Fitting a nanobody to a universal stress protein

The binder covers a patch of strands, neighbouring loops and one helix on a universal stress protein family protein from Geodermatophilaceae. This surface mixes acidic, basic and nonpolar side chains. All structures and verdicts on binding here come from prediction, and none from experiment.

Target sequence: MTSPPTTPPVVVGYVPNAQGRAALQHGIAEARLRGTGVLVANSAGSDGFADAKRIGEEDDAELQRELAASGVPFEVRRLGSQRSPSEHLVDLAEEVGAPLLVIGLRQRSLVGKLIMGSNAQRILLDATVPVLAVKAS

Starting nanobody: EVQLQESGGGLVQAGGSLRLSCAASGSISSFSRMGWYRQAPGKQREVVAVILLLGWTNYVDSVKGRFTISRDNAKNTVYLQMNSLKPEDTAVYYCNVEPRDYIGDEEWGKGTLVTVSS

Folding the sequences together gives this model.
Amino acid sequence: MTSPPTTPPVVVGYVPNAQGRAALQHGIAEARLRGTGVLVANSAGSDGFADAKRIGEEDDAELQRELAASGVPFEVRRLGSQRSPSEHLVDLAEEVGAPLLVIGLRQRSLVGKLIMGSNAQRILLDATVPVLAVKAS
Amino acid sequence: EVQLQESGGGLVQAGGSLRLSCAASGSISSFSRMGWYRQAPGKQREVVAVILLLGWTNYVDSVKGRFTISRDNAKNTVYLQMNSLKPEDTAVYYCNVEPRDYIGDEEWGKGTLVTVSS
Repeated sequence: MTSPPTTPPVVVGYVPNAQGRAALQHGIAEARLRGTGVLVANSAGSDGFADAKRIGEEDDAELQRELAASGVPFEVRRLGSQRSPSEHLVDLAEEVGAPLLVIGLRQRSLVGKLIMGSNAQRILLDATVPVLAVKAS
Repeated sequence: EVQLQESGGGLVQAGGSLRLSCAASGSISSFSRMGWYRQAPGKQREVVAVILLLGWTNYVDSVKGRFTISRDNAKNTVYLQMNSLKPEDTAVYYCNVEPRDYIGDEEWGKGTLVTVSS
């Protein structure tokens, strides 16, 4: 008999890029500290295109291998194309009672200020759970 | 395509118990989230309980300790055991499922009425 920990999972907003992988790594680490697992919201290949399945399958397989190697319990959830990723992620974290939502930030600035993408801004403004925003290392 | 069949609603006195069931059938055989939601007359639909594929659960505060959600993945069925029922639990209860391998579309049942009399 295997059951997940009673503590709700850490939710990770994942995209297959450097900041998404950083968010995943930090989410796994937080799950270990909290004695729980991760619920990974995978938006790879979910840009609203009908044939994104094939591209998403390759990215999903890589994600699955990484999660399996992590040793924490995990579940992957694909985000639907009909809702914005930020809205879906915020709702998911609240619905499952996540203790933490982890997202990646793309830091860009030639003028010395941090410019966040619209999804990251929306998540920080709308989230009802604590948010950990991480940069690529 | 998914068809949801809710059962187990009815009239019960305060302090009583009911067990709701929702069986999913059709071409989709695997679900990530399953859950129960309710809507009282004149109110918005609210989440009651959700359960994830691996068994993580979450409940609205007003039912914690009284309601228990469970699922049988082999039967694609989600249950809600409702104990210590109160008149404020009176509502139409809806089953909701989200397919594991299908992007975008959750599915809703037609609802089953639970009435708790004082």

Residues are numbered sequentially along each chain, not by an antibody scheme, and belong to the binder unless marked as the target's. Each mutant is compared with its parent, the best design so far.

1. Q: Glu98 in CDR3 lies against target Arg77 and forms a salt bridge with it. What does E98A do? A: The prediction puts it about level with the parent, which stays. Alanine only grazes Arg77, so the bridge seems to contribute little here, perhaps because pairing the charges barely repays their loss of water.

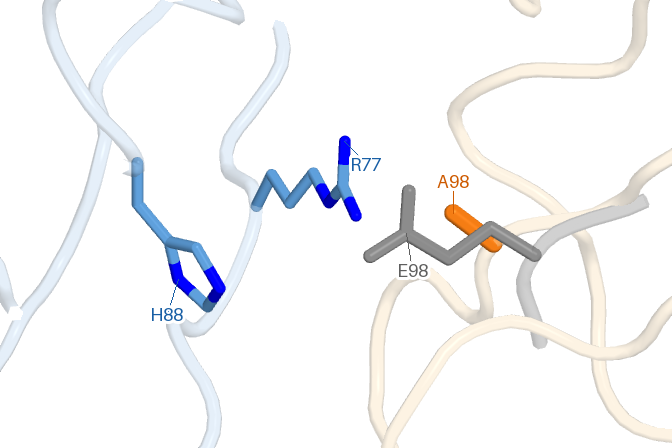
E98A near target Arg77 and His88, with the old side chain gray, the new one orange and target residues blue. The close-ups each come from a single predicted structure, whose polar contacts are dashed; the discussion ignores those that don't recur across predictions.

2. Q: In CDR2, Leu54 brushes target Phe74 and Glu75, while Trp56 nestles among the target's N-terminal prolines and hydrogen-bonds to the backbone there. CDR3's Asp105 skims target Gln82. How does L54R+W56I+D105Q fare? A: It comes out far behind in the prediction, with no reliable placement on the target. Losing tryptophan's broad ring and hydrogen-bond donor is a plausible cause, though it is not tested alone.

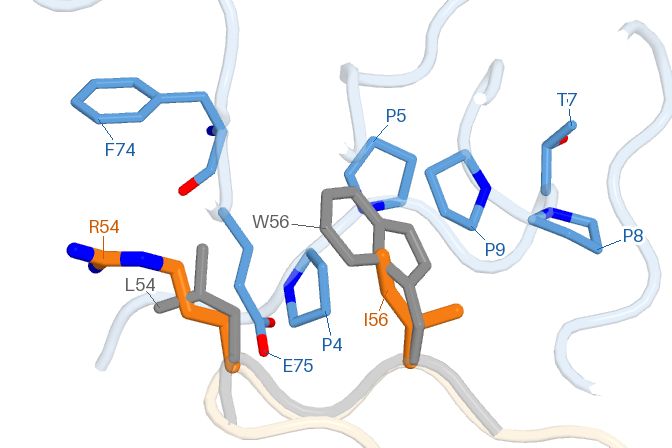
L54R+W56I overlaid on the parent's pose, near target Pro4, Pro8, Pro9 and Phe74.

3. Q: Arg33 in CDR1 pairs with target Glu95 but sits near the like-charged target Arg77. CDR2's Leu52 touches target Val96, and CDR3's Gly104 has no stable contact. What about R33T+L52W+G104Q? A: This mutant falls far behind in the prediction and cannot be docked with confidence. Threonine cannot make the salt bridge, and tryptophan may be too bulky, but their effects cannot be separated.

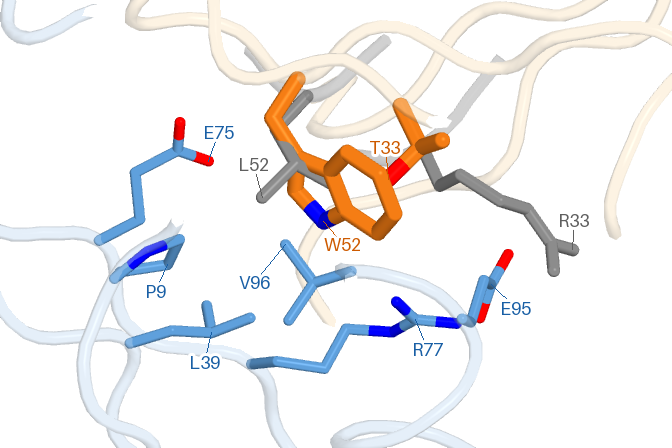
R33T+L52W beside target Arg77, Glu95 and Val96.

4. Q: Val50 in CDR2 just reaches target Glu95. What follows from V50Y? A: The prediction leaves it far behind the parent, without a dependable binding position. There may be too little room here for an aromatic ring.

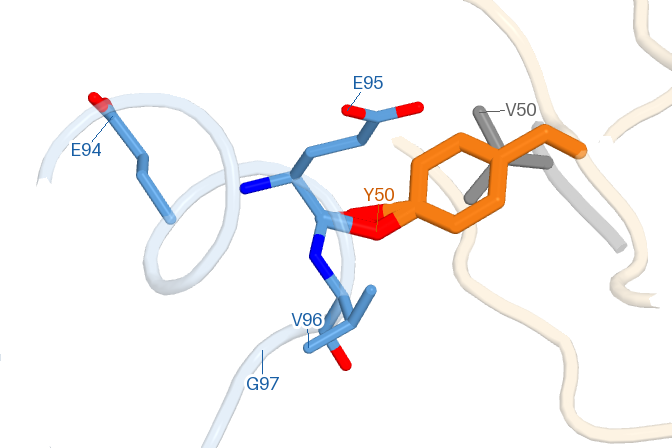
V50Y beside target Glu94, Glu95 and Val96.

5. Q: Asn58 in CDR2 hydrogen-bonds to the backbone of target Glu95 and rests against target Val96. How does N58D compare? A: It lands far behind in the prediction, and its placement is uncertain. Aspartate has nearly the same shape, but lacks the amide donor and brings negative charge toward target Glu94 and Glu95, either of which could matter.

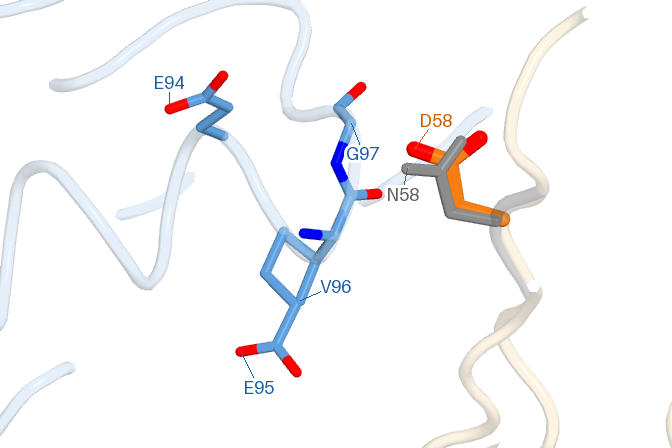
N58D overlaid on the parent's pose, near target Glu94, Glu95 and Val96.

6. Q: Ile103 in CDR3 makes no consistent contact in this parent. What does I103Y do? A: It comes out behind in the prediction, with no trustworthy arrangement of the complex. The contacts do not explain why.

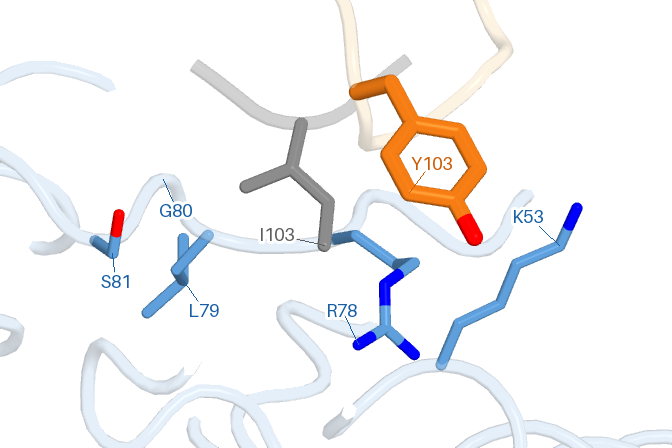
I103Y overlaid on the parent's pose, near target Arg78, Leu79 and Gly80.

7. Q: Ser32 in CDR1 hydrogen-bonds to target Arg77, Glu98 pairs with that same arginine, and CDR3's Tyr102 has no lasting contact. How does S32K+E98D+Y102Q fare? A: It comes out ahead in the prediction and becomes the parent. Lys32 lies along Arg77 and hydrogen-bonds to the backbone of target Val76, Asp98 keeps the salt bridge, and Gln102 still has no steady partner. The new backbone bond may help, but the credit is shared.

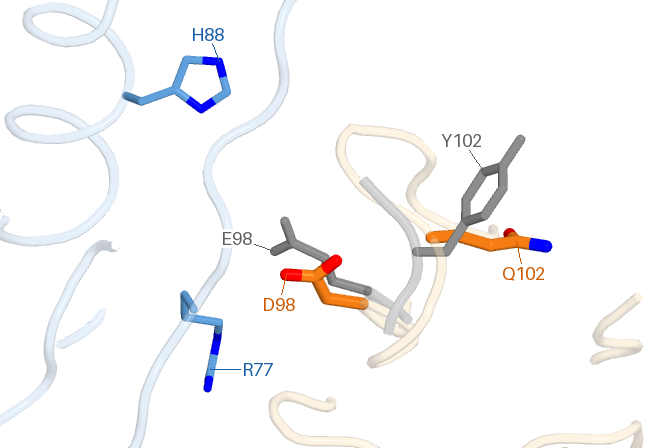
E98D+Y102Q near target Arg77 and His88.

8. Q: Asn58 still bonds to the backbone of target Glu95, touching both it and target Val96. What about N58Y? A: The mutant ends far behind in the prediction, with no convincing fit. Taken with the aspartate result, this suggests that the site needs a compact, neutral hydrogen-bond donor.

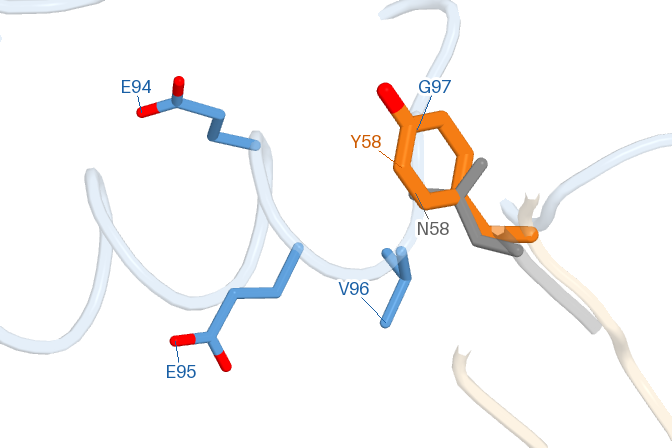
N58Y beside target Glu94, Glu95 and Val96.

9. Q: Arg33 leans on target Arg77 and forms a salt bridge with target Glu95. What does R33K change? A: The prediction puts it ahead, so it is carried forward. Lysine keeps both contacts, and Asn58 now also touches target Gly97. A smaller charged tip may sit more easily beside Arg77 while still satisfying Glu95.

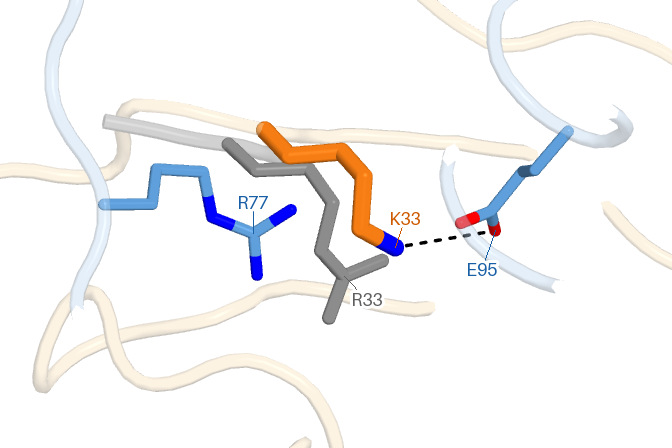
R33K with target Arg77 and Glu95.

10. Q: Arg100 in CDR3 makes only glancing contact with target Arg78. How does R100D fare? A: It drops far behind in the prediction. Aspartate likewise only grazes Arg78, while Ile103 loses contacts it has in this parent: a backbone hydrogen bond with Arg78 and packing against target Ala41 and Leu92. The charge reversal probably unsettles the loop.

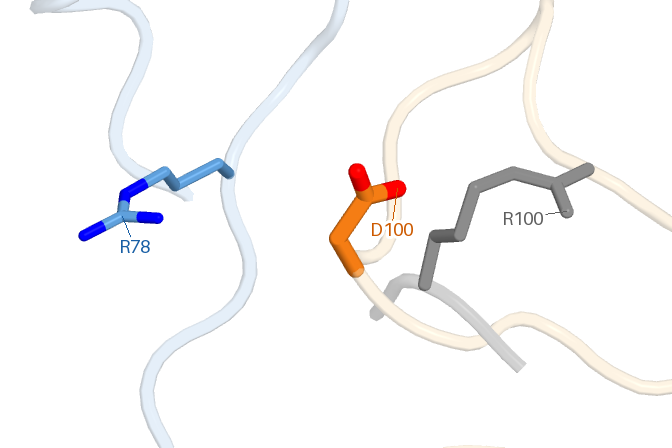
R100D beside target Arg78.

11. Q: In the current parent, Gln102 hydrogen-bonds to target Arg78. What happens with Q102Y, which restores the starting residue? A: It comes out behind in the prediction. Tyrosine spreads over target Arg78, Leu79 and Gly80, but the hydrogen bond is gone, as is that of Lys32 to target Val76. The extra surface apparently does not make up for them.

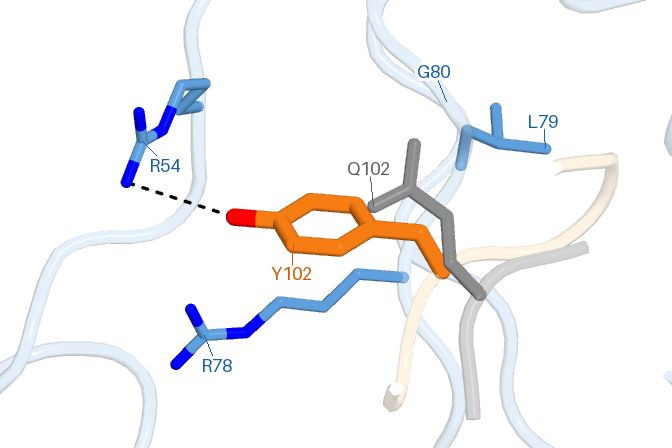
Q102Y beside target Arg78, Leu79 and Gly80.

12. Q: Leu53 in CDR2 hydrogen-bonds through its backbone to target Glu75. What does L53P do? A: The prediction places it behind the parent. Proline touches Glu75 but has no backbone NH to donate, a likely cost. Lys32 also loses its bond to target Val76, and new CDR3 contacts, including a salt bridge from Asp101 to target Arg78, do not compensate.

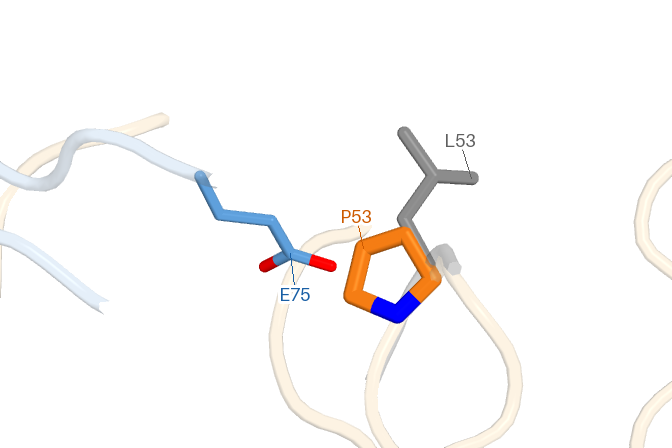
L53P beside target Glu75.

13. Q: Lys32 bonds to the backbone of target Val76, and Leu53 uses its own backbone to bond to target Glu75. How does K32Y+L53R compare? A: It moves ahead in the prediction and is the new parent. Tyr32 lies across target Glu75 and Arg77, and Arg53 forms a salt bridge with Glu75. Asp101 gains a backbone hydrogen bond to Arg77, while Leu54 and Trp56 release Glu75. Both new side chains suit these long, charged residues, though neither is tested alone.

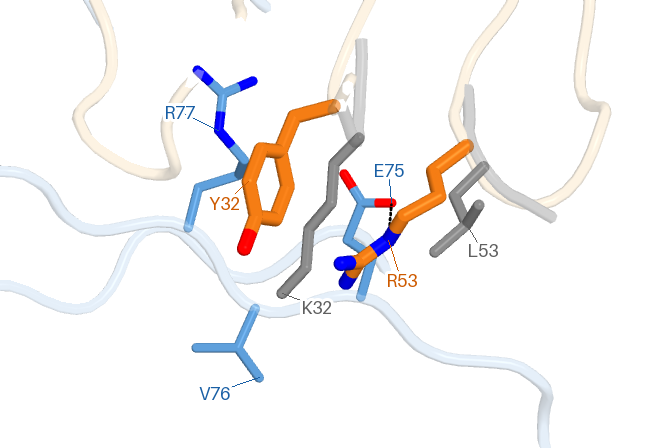
K32Y+L53R with target Glu75, Val76 and Arg77.

14. Q: Tyr32 covers target Glu75 and Arg77, and CDR2's Thr57 brushes target Pro8. What about Y32F+T57N? A: This pair comes out behind in the prediction. Phe32 keeps Arg77 but trades Glu75 for target Leu39, Asn57 stays peripheral, and framework Tyr37 no longer rests on target Glu95. Tyrosine's hydroxyl may suit the charged surroundings better, although T57N could contribute.

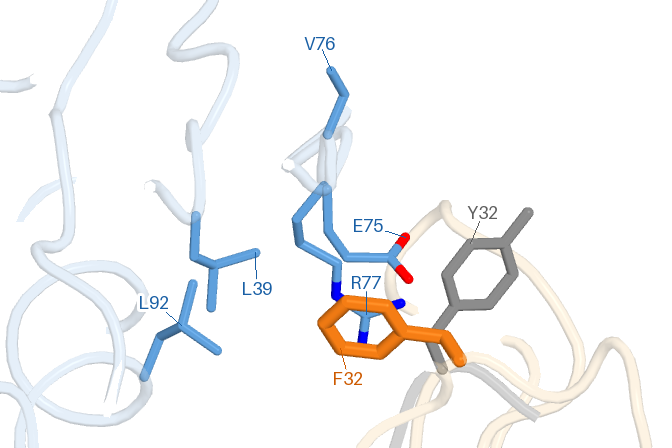
Y32F near target Leu39, Glu75 and Arg77.

15. Q: Leu54 rests on target Phe74, and Arg100 skims target Arg77. Asp101 makes backbone hydrogen bonds with target Arg77 and Arg78 and lies against the latter. How does L54I+R100Q+D101Y fare? A: It finishes far behind in the prediction, without a credible docking position. Disturbing CDR3 along the target strand could explain this, but so could the change in CDR2.

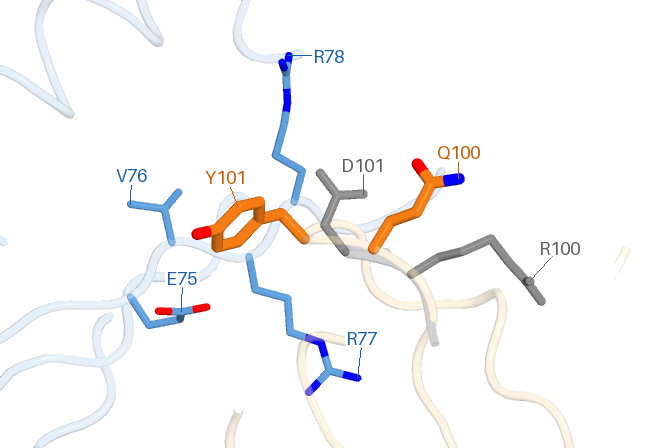
R100Q+D101Y near target Arg77 and Arg78.

16. Q: Leu52 touches target Pro9 and Val96. What does L52F do? A: It comes out ahead in the prediction and replaces the parent. Phenylalanine reaches target Leu39, Leu92, Glu95 and Val96, probably filling this largely nonpolar patch more completely. Asn58 gains a hydrogen bond to the backbone of target Glu94, though Lys33, Tyr37 and Val50 lose packing against Glu95.

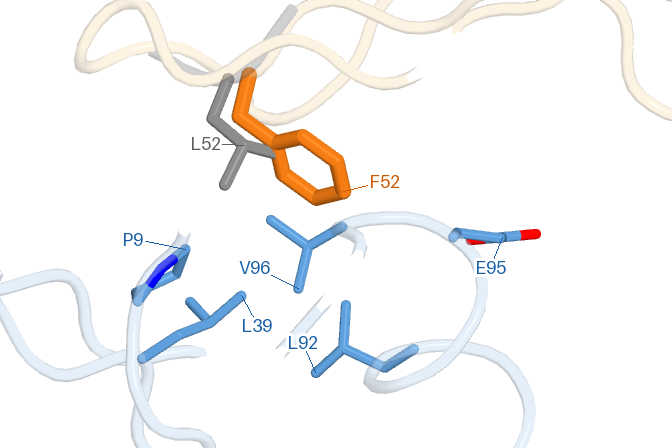
L52F among target Leu39, Leu92, Glu95 and Val96.

17. Q: Leu54 contacts target Phe74. Ile103 now fits among target Ala41, Arg77, Arg78, Leu79, His88 and Leu92, with a backbone hydrogen bond to Arg78. What follows from L54R+I103V? A: The prediction has it far behind. Arg54 adds a hydrogen bond to the Phe74 backbone. Val103 keeps its backbone bond but packs only against His88, and Phe52 loses target Leu39 and Leu92. Reduced nonpolar packing is a likely cause, though either substitution could be responsible.

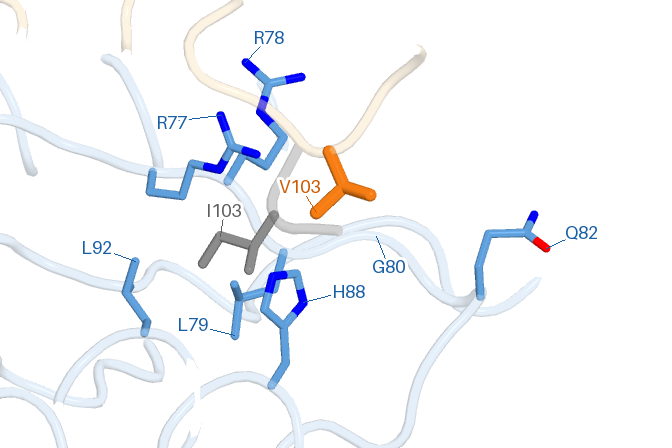
I103V near target Arg78, Leu79, His88 and Leu92.

18. Q: Phe52 sits among target Leu39, Leu92, Glu95 and Val96, with Leu54 against target Phe74. How does F52R+L54F compare? A: It comes out far behind in the prediction, and no binding position is well supported. Placing a charge among nonpolar side chains is probably costly, but the larger ring at 54 may also interfere.

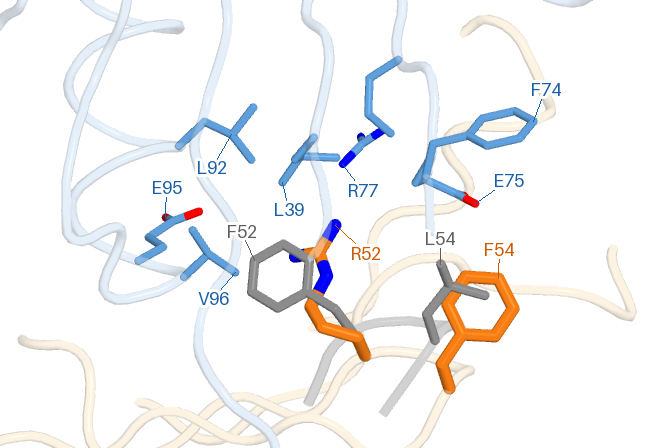
F52R+L54F overlaid on the parent's pose, near target Leu39, Phe74, Leu92 and Val96.

The best design overall is mutant 16, which carries S32Y+R33K+L52F+L53R+E98D+Y102Q relative to the start. It comes out far ahead of the starting nanobody in the prediction, with a confidently modelled interface.

Final nanobody: EVQLQESGGGLVQAGGSLRLSCAASGSISSFYKMGWYRQAPGKQREVVAVIFRLGWTNYVDSVKGRFTISRDNAKNTVYLQMNSLKPEDTAVYYCNVDPRDQIGDEEWGKGTLVTVSS

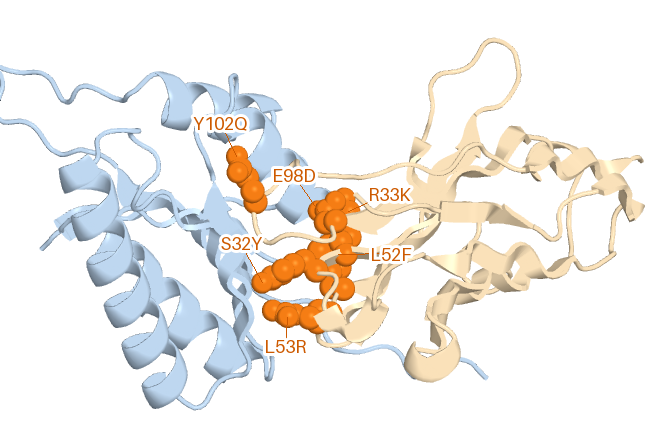
The whole final complex, with the target pale blue, the binder pale orange and side chains that differ from the start as orange spheres.

What does this target want from a binder? The predictions favor nonpolar side chains that fit closely: phenylalanine at 52 against target Leu39, Leu92 and Val96, and isoleucine at 103 among target Ala41, Leu79, His88 and Leu92. Trp56 against the target's N-terminal loop and Leu54 against target Phe74 also look worth keeping, although they are only ever changed alongside other residues.

Around these, the predictions favor matched polar groups. Lys33 and Tyr37 engage target Glu95, and the small amide of Asn58 bonds to the nearby target backbone. Arg53 pairs with target Glu75, while Tyr32 covers that residue and target Arg77. In CDR3, Asp101, Gln102 and Ile103 use their backbones to hold target Arg77 and Arg78. Asp98 also pairs with Arg77, though a salt bridge from this position appears dispensable in the starting design.

The predictions argue against tyrosine at 50, 58, 102 or 103, aspartate at 58 or 100, and proline at 53. Arginine or tryptophan at 52 and valine at 103 are suspect too, but only on the evidence of combined substitutions. Even residues that hardly reach the target, such as Val50 and Arg100, can matter greatly to predicted binding.